# Mutations in a minibinder against phosphoserine phosphatase RsbX

The target is phosphoserine phosphatase RsbX from Actinomycetes.

Target sequence: MRDNGRFGPIEWAVAGRPRPGEHSCGDLPIAIQIDHDAALFGVLDGLGHGPEAARAAHIAVDVLKDACDERLEVLVQLCHRMLSGTRGVAMTLARIDFSAGGLCWTGVGNVAANLAAKAISGVRISSSVRLTAGIVGYRIPEVTPAKVVPIRAGDLLVIATDGITDDHLDHIDFAASATAIAEQILVKHAKDTDDAMVLAARHRGIST

Starting binder sequence: SRRRRRFTEEELEELYDKFIEGMMNGDEDNAFDEIEEILEEFPDNFEIVFDGDDEDLQEFRDYLNRFVSR

Backbone model:
Amino acid sequence: MRDNGRFGPIEWAVAGRPRPGEHSCGDLPIAIQIDHDAALFGVLDGLGHGPEAARAAHIAVDVLKDACDERLEVLVQLCHRMLSGTRGVAMTLARIDFSAGGLCWTGVGNVAANLAAKAISGVRISSSVRLTAGIVGYRIPEVTPAKVVPIRAGDLLVIATDGITDDHLDHIDFAASATAIAEQILVKHAKDTDDAMVLAARHRGIST
Amino acid sequence: SRRRRRFTEEELEELYDKFIEGMMNGDEDNAFDEIEEILEEFPDNFEIVFDGDDEDLQEFRDYLNRFVSR
């Protein structure tokens, strides 16, 4: 899968593929602009692999599209309820408020999200989402407060499933487009044993 | 019914403990795959039956039955 776009100051892209040998991918992204002032990004990891994992992820994406302006904690609870007949998903959701310069995010399960910036020494990770153990559609924590951190021009949000190796941020070309960044992460860091998905959202600053 | 497999509390708790350990360590996909492999060793198209009082094991039984019944 490949997709990309621009929401206000945010250039974003997704790159993913099913587990080698499979036709269906259990990893799905979401990218939705909320009015002119915010965007919702996320990656869903349907448990297992194949068509049933993909179905769980698709149901979650549909719920998120229908209720995208709700608080992230509410979105998790809605997905939890709607996934009760499925394998469930791991999910990480991030909302960027453009004018406030805020990133609000939450994660259940093992979908990593990091806020990265260019540094003299290479890549600096300024913040990482705190992942809470759980499976949306089976068991989630009773309290899942979303964390808000600042996001500024030049920052890069990366959301990656566990099909992407942990060192995927060691070498980021901050001169490249979001599409090139997402593609290079997928090509270089996708594991042969799993579905793989990465979303990159790059803050370009205020559009002229 | 020939499509039913009764699990003792000990049998189901063993699977549950493995699955929860995987979930708590961020390894839920691997934990799910291990459970699926174990369940594939049983006859085709069976239902897990558990009549004990433990609510966590009842919930786990219901969760597993999403996958073993077609």
């Amino acid at each position: 899968m490949r997709d990309n776009g621009r929401f206000g100051p945010i250039e974003w892209a997704v790159a993913g593929r099913p587990r080698p040998g499979e036709h269906s991918c259990g990893d799905l992204p979401i990218a939705i602009q909320i009015d002119h002032d915010a965007a919702l990004f996320g990656v869903l990891d349907g448990l297992g692999h194949g068509p049933e994992a993909a179905r769980a992820a698709h149901i979650a994406v549909d719920v998120l599209k229908d209720a995208c302006d709700e608080r992230l904690e509410v979105l998790v609870q809605l997905c939890h309820r709607m996934l009760s007949g499925t394998r469930g998903v791991a999910m990480t959701l991030a909302r960027i408020d453009f004018s406030a310069g805020g990133l609000c995010w939450t994660g259940v399960g093992n979908v990593a999200a990091n806020l990265a910036a260019k540094a003299i020494s290479g890549v600096r990770i300024s913040s990482s989402v705190r992942l809470t153990a759980g499976i949306v559609g089976y068991r989630i924590p009773e309290v899942t407060p979303a964390k808000v951190v600042p996001i500024r021009a030049g920052d890069l949000l990366v959301i990656a499933t566990d099909g992407i190796t942990d060192d995927h941020l060691d070498h980021i070309d901050f001169a490249a487009s979001a599409t090139a960044i997402a593609e290079q992460i997928l090509v270089k860091h996708a594991k042969d044993t799993d579905d793989a998905m990465v979303l990159a959202a790059r803050h370009r600053g205020i559009s002229t | 019914s020939r499509r039913r497999r009764r699990f003792t509390e000990e049998e189901l708790e063993e699977l549950y403990d493995k699955f929860i350990e995987g979930m708590m360590n961020g390894d839920e996909d691997n934990a799910f795959d291990e459970i699926e492999e174990i369940l594939e060793e049983f006859p085709d198209n069976f239902e897990i039956v558990f009549d004990g009082d433990d609510e966590d094991l009842q919930e786990f039984r219901d969760y597993l039955n999403r996958f073993v019944s077609r």

Every structure and outcome here comes from prediction, and nothing has been measured.

Mutant 1. Y16→F in the binder's first helix ranks lower than the starting design, which remains the incumbent. Y16 hydrogen-bonds to target R139, whereas phenylalanine only grazes that residue and its neighbor Y138. Binder E28 also loses its bond to the backbone of target N110. The tyrosine hydroxyl probably serves as a polar anchor.

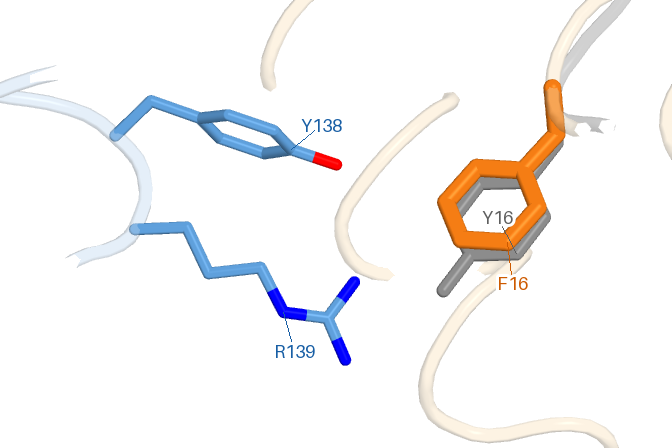
Y16→F beside target Y138 and R139, with the old side chain in gray, the new one in orange and target residues in blue. Only one of the repeated predictions is pictured each time, with dashes for its possible hydrogen bonds; the text goes by what most predictions agree on, which may be fewer bonds.

Mutant 2. Y63→I in helix 3 is predicted to be very damaging. Y63 lies against target R87 and Y138 and hydrogen-bonds to the R87 backbone. The mutant cannot be placed reliably, perhaps because a short, branched side chain fails to fill the ring's space.

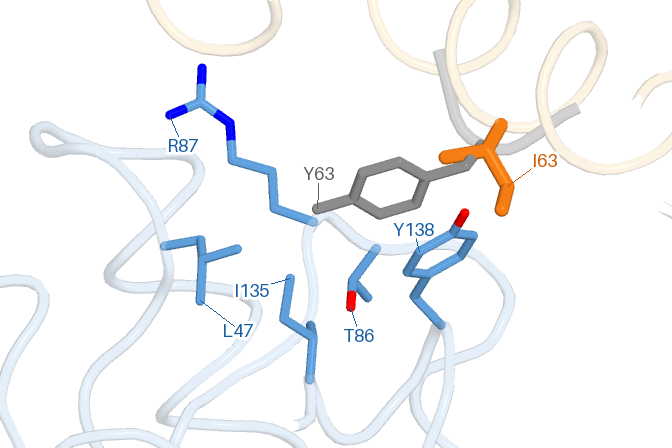
Y63→I with target R87, I135 and Y138.

Mutant 3. M23→L + E28→K is a predicted loss. In helix 1, position 23 trades target G134 and I135 for A133. In helix 2, K28 forms a salt bridge with target D166 but gives up G109, I135 and the N110 backbone bond. Withdrawal of both side chains from I135 may be the cost, though neither mutation can be blamed alone.

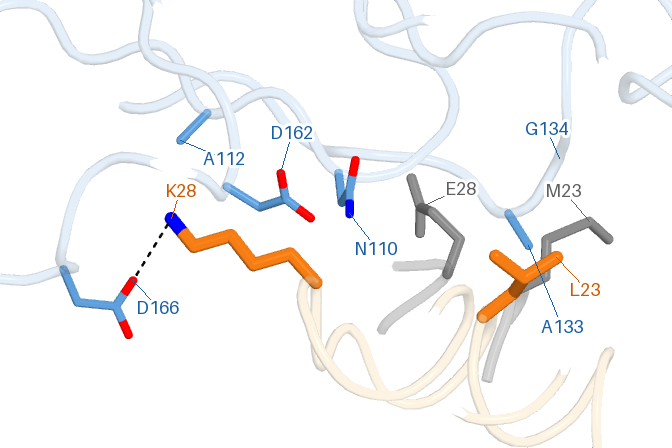
M23→L + E28→K with target N110, A133, G134 and D166.

Mutant 4. Y63→L ranks far lower than the incumbent. No dependable binding geometry emerges to replace the tyrosine's contacts with target R87 and Y138. As with isoleucine, hydrophobicity alone seems insufficient.

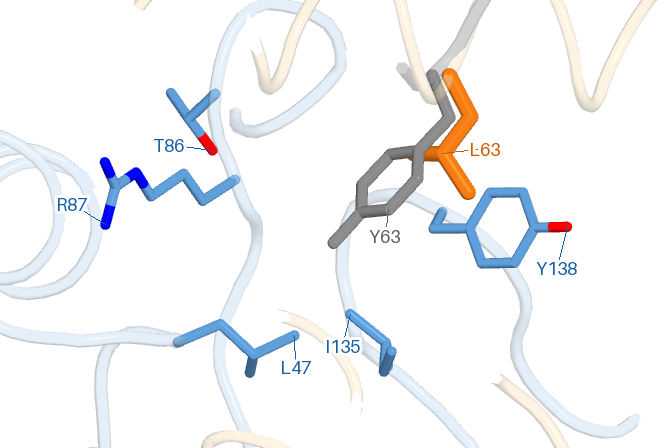
Y63→L with target R87, I135 and Y138.

Mutant 5. F67→Y in helix 3 is computed to be strongly unfavorable. F67 rests against target R87, while the mutant's placement is uncertain. The added hydroxyl may be hard to accommodate, but there are no reliable contacts to confirm this.

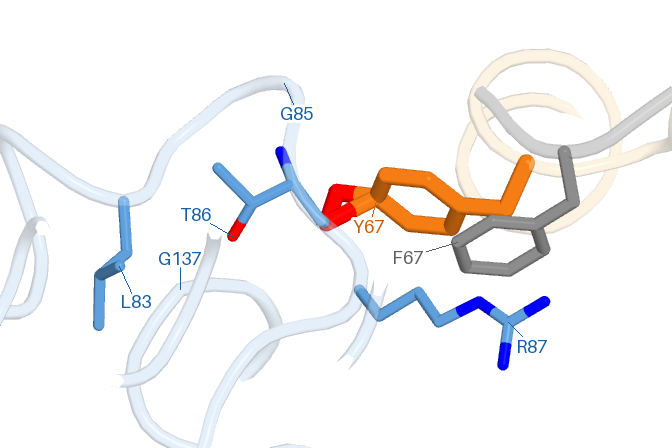
F67→Y with target G85, T86 and R87.

Mutant 6. R66→H in helix 3 is predicted to be tolerated, without displacing the incumbent. Arginine hydrogen-bonds to the backbone of target S84, T86 and G137, whereas histidine simply sits against G85. Those bonds appear to be dispensable here.

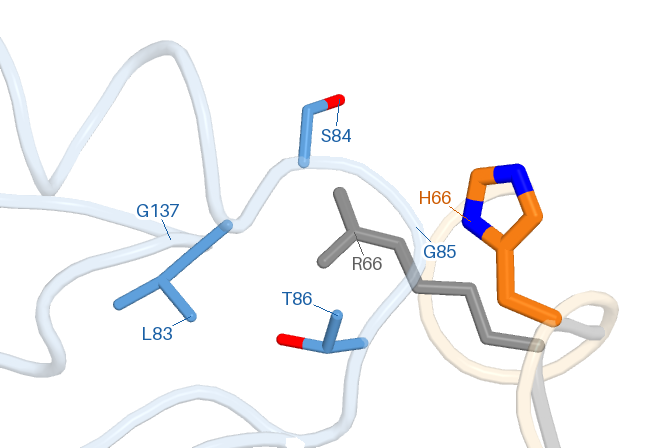
R66→H with target S84, G85, T86 and G137.

Mutant 7. E13→R + E28→L is a predicted gain and becomes the incumbent. Position 13 has no persistent target contact before or after. L28 loses the glutamate's backbone bond to target N110 but still covers G109, N110 and I135. Leucine may suit this partly nonpolar patch, and both mutations make the binder less negative, which could help near target D162 and D194. Their contributions cannot be separated.

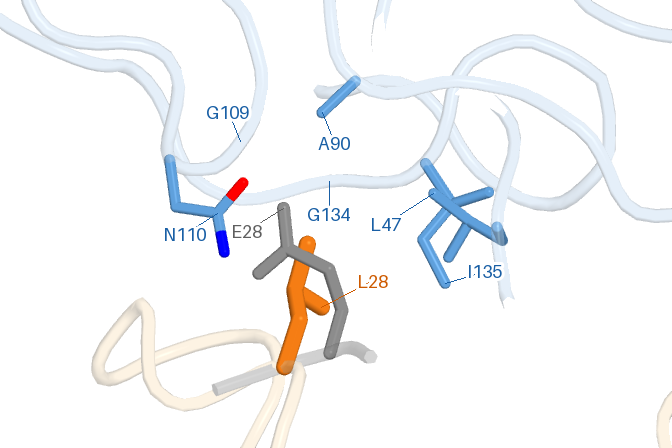
E28→L with target G109, N110 and I135.

Mutant 8. L28→Q ranks about level with the new incumbent, so leucine stays. Glutamine keeps target I135 and exchanges G109 and N110 for L47. Binder G26 and D29 regain hydrogen bonds to target N110 and G48, respectively, which may offset the lost packing.

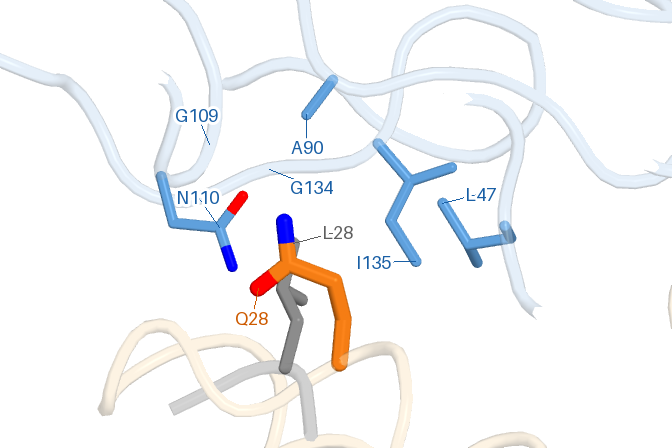
L28→Q with target L47, G109, N110 and I135.

Mutant 9. Y63→F is predicted to be harmless, but is not carried forward. The ring stays against target Y138 while losing both its packing and its hydrogen bond with R87. Set beside isoleucine and leucine, this suggests that the aromatic ring matters more than the hydroxyl.

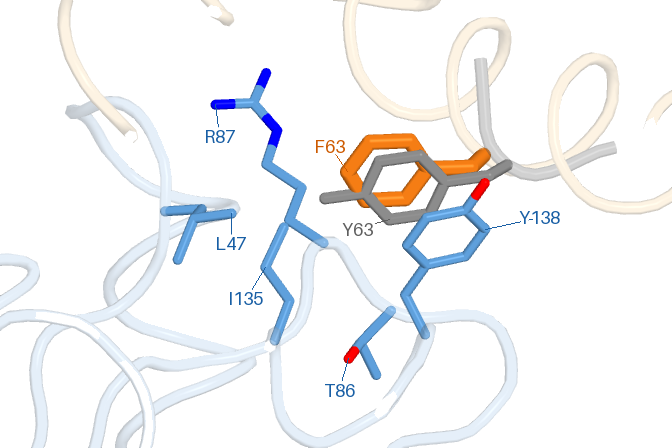
Y63→F with target R87, I135 and Y138.

Mutant 10. I20→F in helix 1 is computed to be neutral, and the incumbent stands. Isoleucine only brushes target Y138 and R139, and phenylalanine merely skims R139, so the extra bulk finds little new surface.

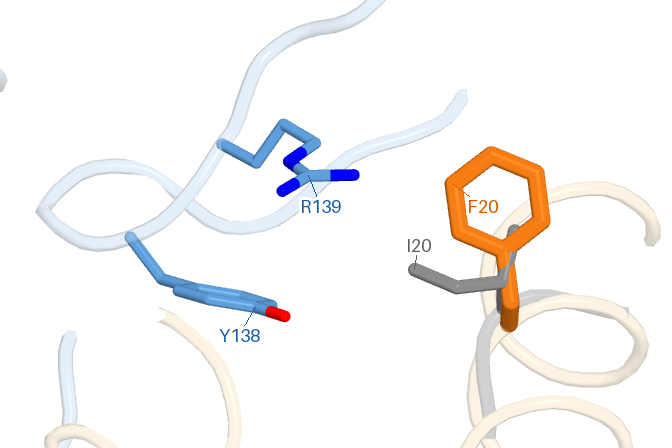
I20→F with target Y138 and R139.

Mutant 11. F32→V in helix 2 ranks higher and is kept. Both side chains contact target L47. Elsewhere, binder E36 gains a salt bridge with target R87 and binder R66 settles against target S84, while binder M23 leaves target R139. The smaller residue may let its neighbors seat better.

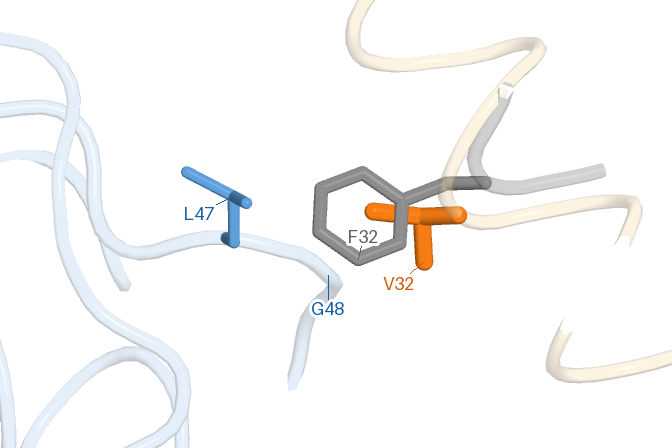
F32→V with target L47 and G48.

Mutant 12. F67→W is predicted to be advantageous and joins the incumbent. Tryptophan retains target R87 and also reaches L47 and G48, although binder E36 loses its salt bridge. The broader ring spans two target loops, which plausibly outweighs that ion pair.

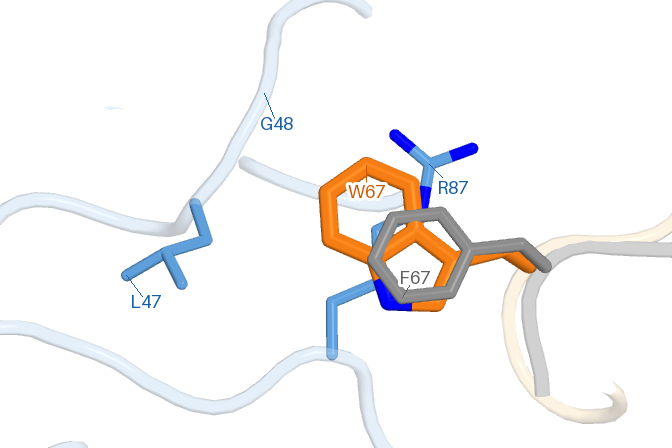
F67→W with target L47, G48 and R87.

Mutant 13. F19→H in helix 1 brings a large predicted loss. Phenylalanine nestles against target I135 and Y138, but histidine holds no lasting contact, and binder M23, M24 and L28 each lose some of their earlier packing. A smaller, polar ring seems a poor match for this hydrophobic surface.

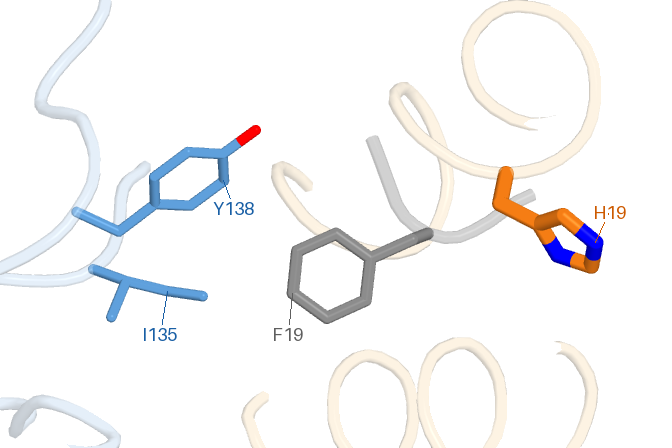
F19→H with target I135 and Y138.

Mutant 14. L28→Q, now in a binder carrying V32 and W67, is predicted to be harmful. Glutamine keeps target N110 and hydrogen-bonds to the G134 backbone, but loses G109 and I135. In mutant 8 it held on to I135 and other bonds returned, which may explain why it was tolerated there.

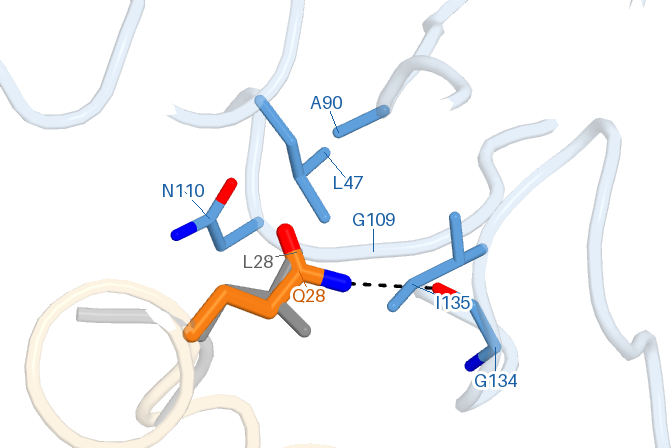
L28→Q with target G109, N110, G134 and I135.

Mutant 15. G22→Y in helix 1 is computed to be favorable and is carried forward. Neither residue contacts the target consistently, so the interface does not explain the result. Replacing a flexible glycine might steady the helix that presents binder F19 and M23.

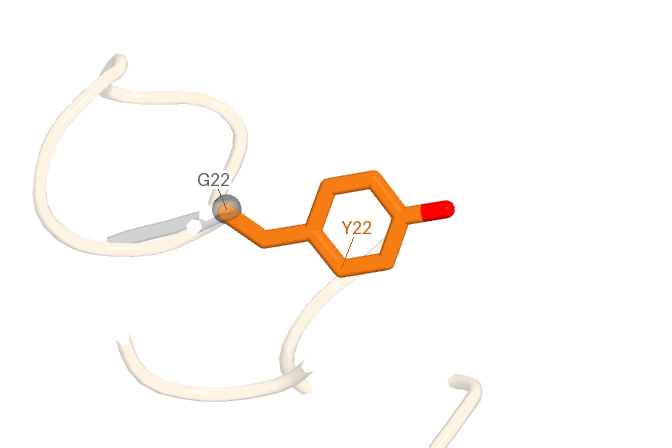
G22→Y, with no target residue near enough to be drawn.

Mutant 16. L28→V + W67→L ranks far lower. V28 keeps target N110 and I135 and swaps G109 for L47, while L67 touches only target R87, giving up L47 and G48. Binder E36 recovers its salt bridge without rescuing the mutant. Losing the tryptophan's reach is a plausible cause, but valine may contribute too.

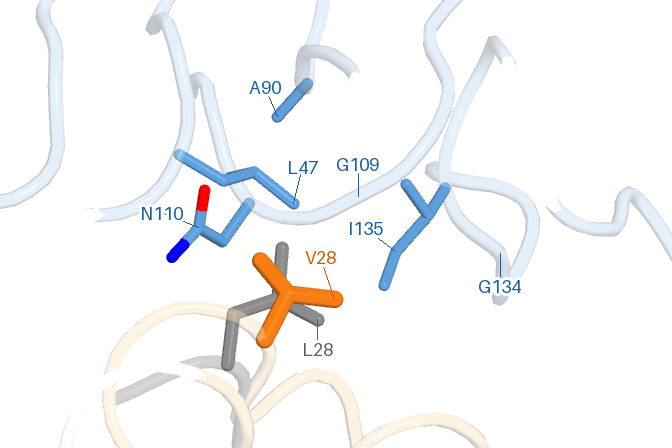
L28→V with target L47, G109, N110 and I135.

Mutant 17. Y63→F on the current incumbent leaves the ranking essentially unchanged, and tyrosine stays. Phenylalanine preserves the packing against target R87 and Y138 and loses only the backbone hydrogen bond. Again the hydroxyl looks optional.

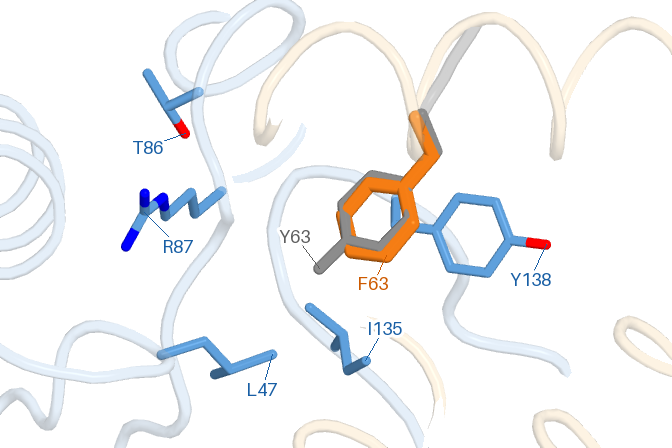
Y63→F with target R87, I135 and Y138.

Mutant 18. D56→A + Y63→L, both in helix 3, is predicted to be severely damaging. Alanine removes a salt bridge with target R139, and leucine keeps Y138 but loses R87. Binder M23 and M24 also part from target P141, and binder E59 from target Y138. Given mutant 4, the missing ring could account for much of this, and the cost of D56→A alone is unknown.

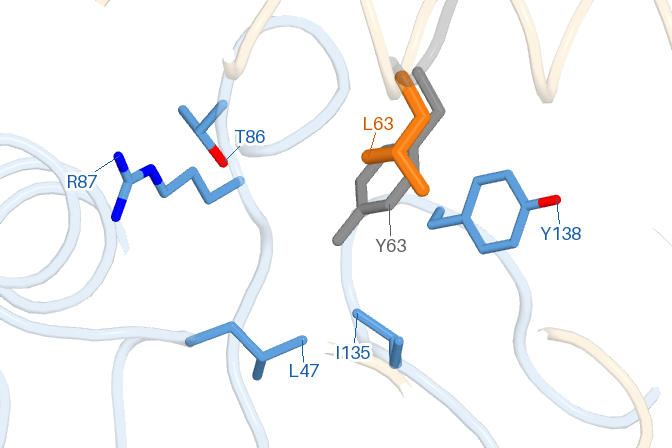
Y63→L with target R87, I135 and Y138.

The best design overall is mutant 15, which carries E13→R + G22→Y + E28→L + F32→V + F67→W. It ranks far higher than the starting design, and its interface is predicted with confidence.

Final binder sequence: SRRRRRFTEEELRELYDKFIEYMMNGDLDNAVDEIEEILEEFPDNFEIVFDGDDEDLQEFRDYLNRWVSR

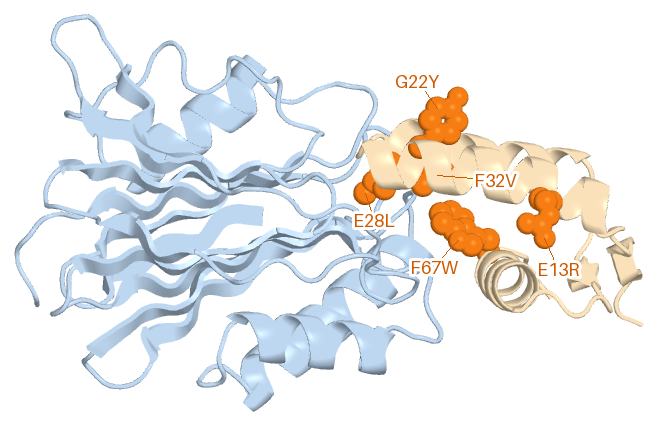
The final complex, with the target in pale blue, the binder in pale orange and side chains that differ from the start as orange spheres.

Against this loop-rich site, the predictions favor a binder built around aromatic packing: F19 against target I135 and Y138, tyrosine or phenylalanine at 63 beside target R87 and Y138, and tryptophan at 67 reaching from target R87 to L47 and G48. They prefer the smaller valine to phenylalanine at 32. Leucine at 28 suits target G109, N110 and I135, with glutamine matching it in only one of two backgrounds. Away from the contacts, tyrosine is preferred to glycine at 22.

Among polar contacts, the predictions favor keeping the Y16 hydroxyl on target R139. Binder D56 and E59 form salt bridges with the same arginine, though neither is tested alone, while the hydrogen bonds of binder Y63 and R66 appear expendable. The binder changes to avoid are isoleucine or leucine at 63, histidine at 19, phenylalanine at 16 and tyrosine at 67, along with the pairs M23→L + E28→K and L28→V + W67→L.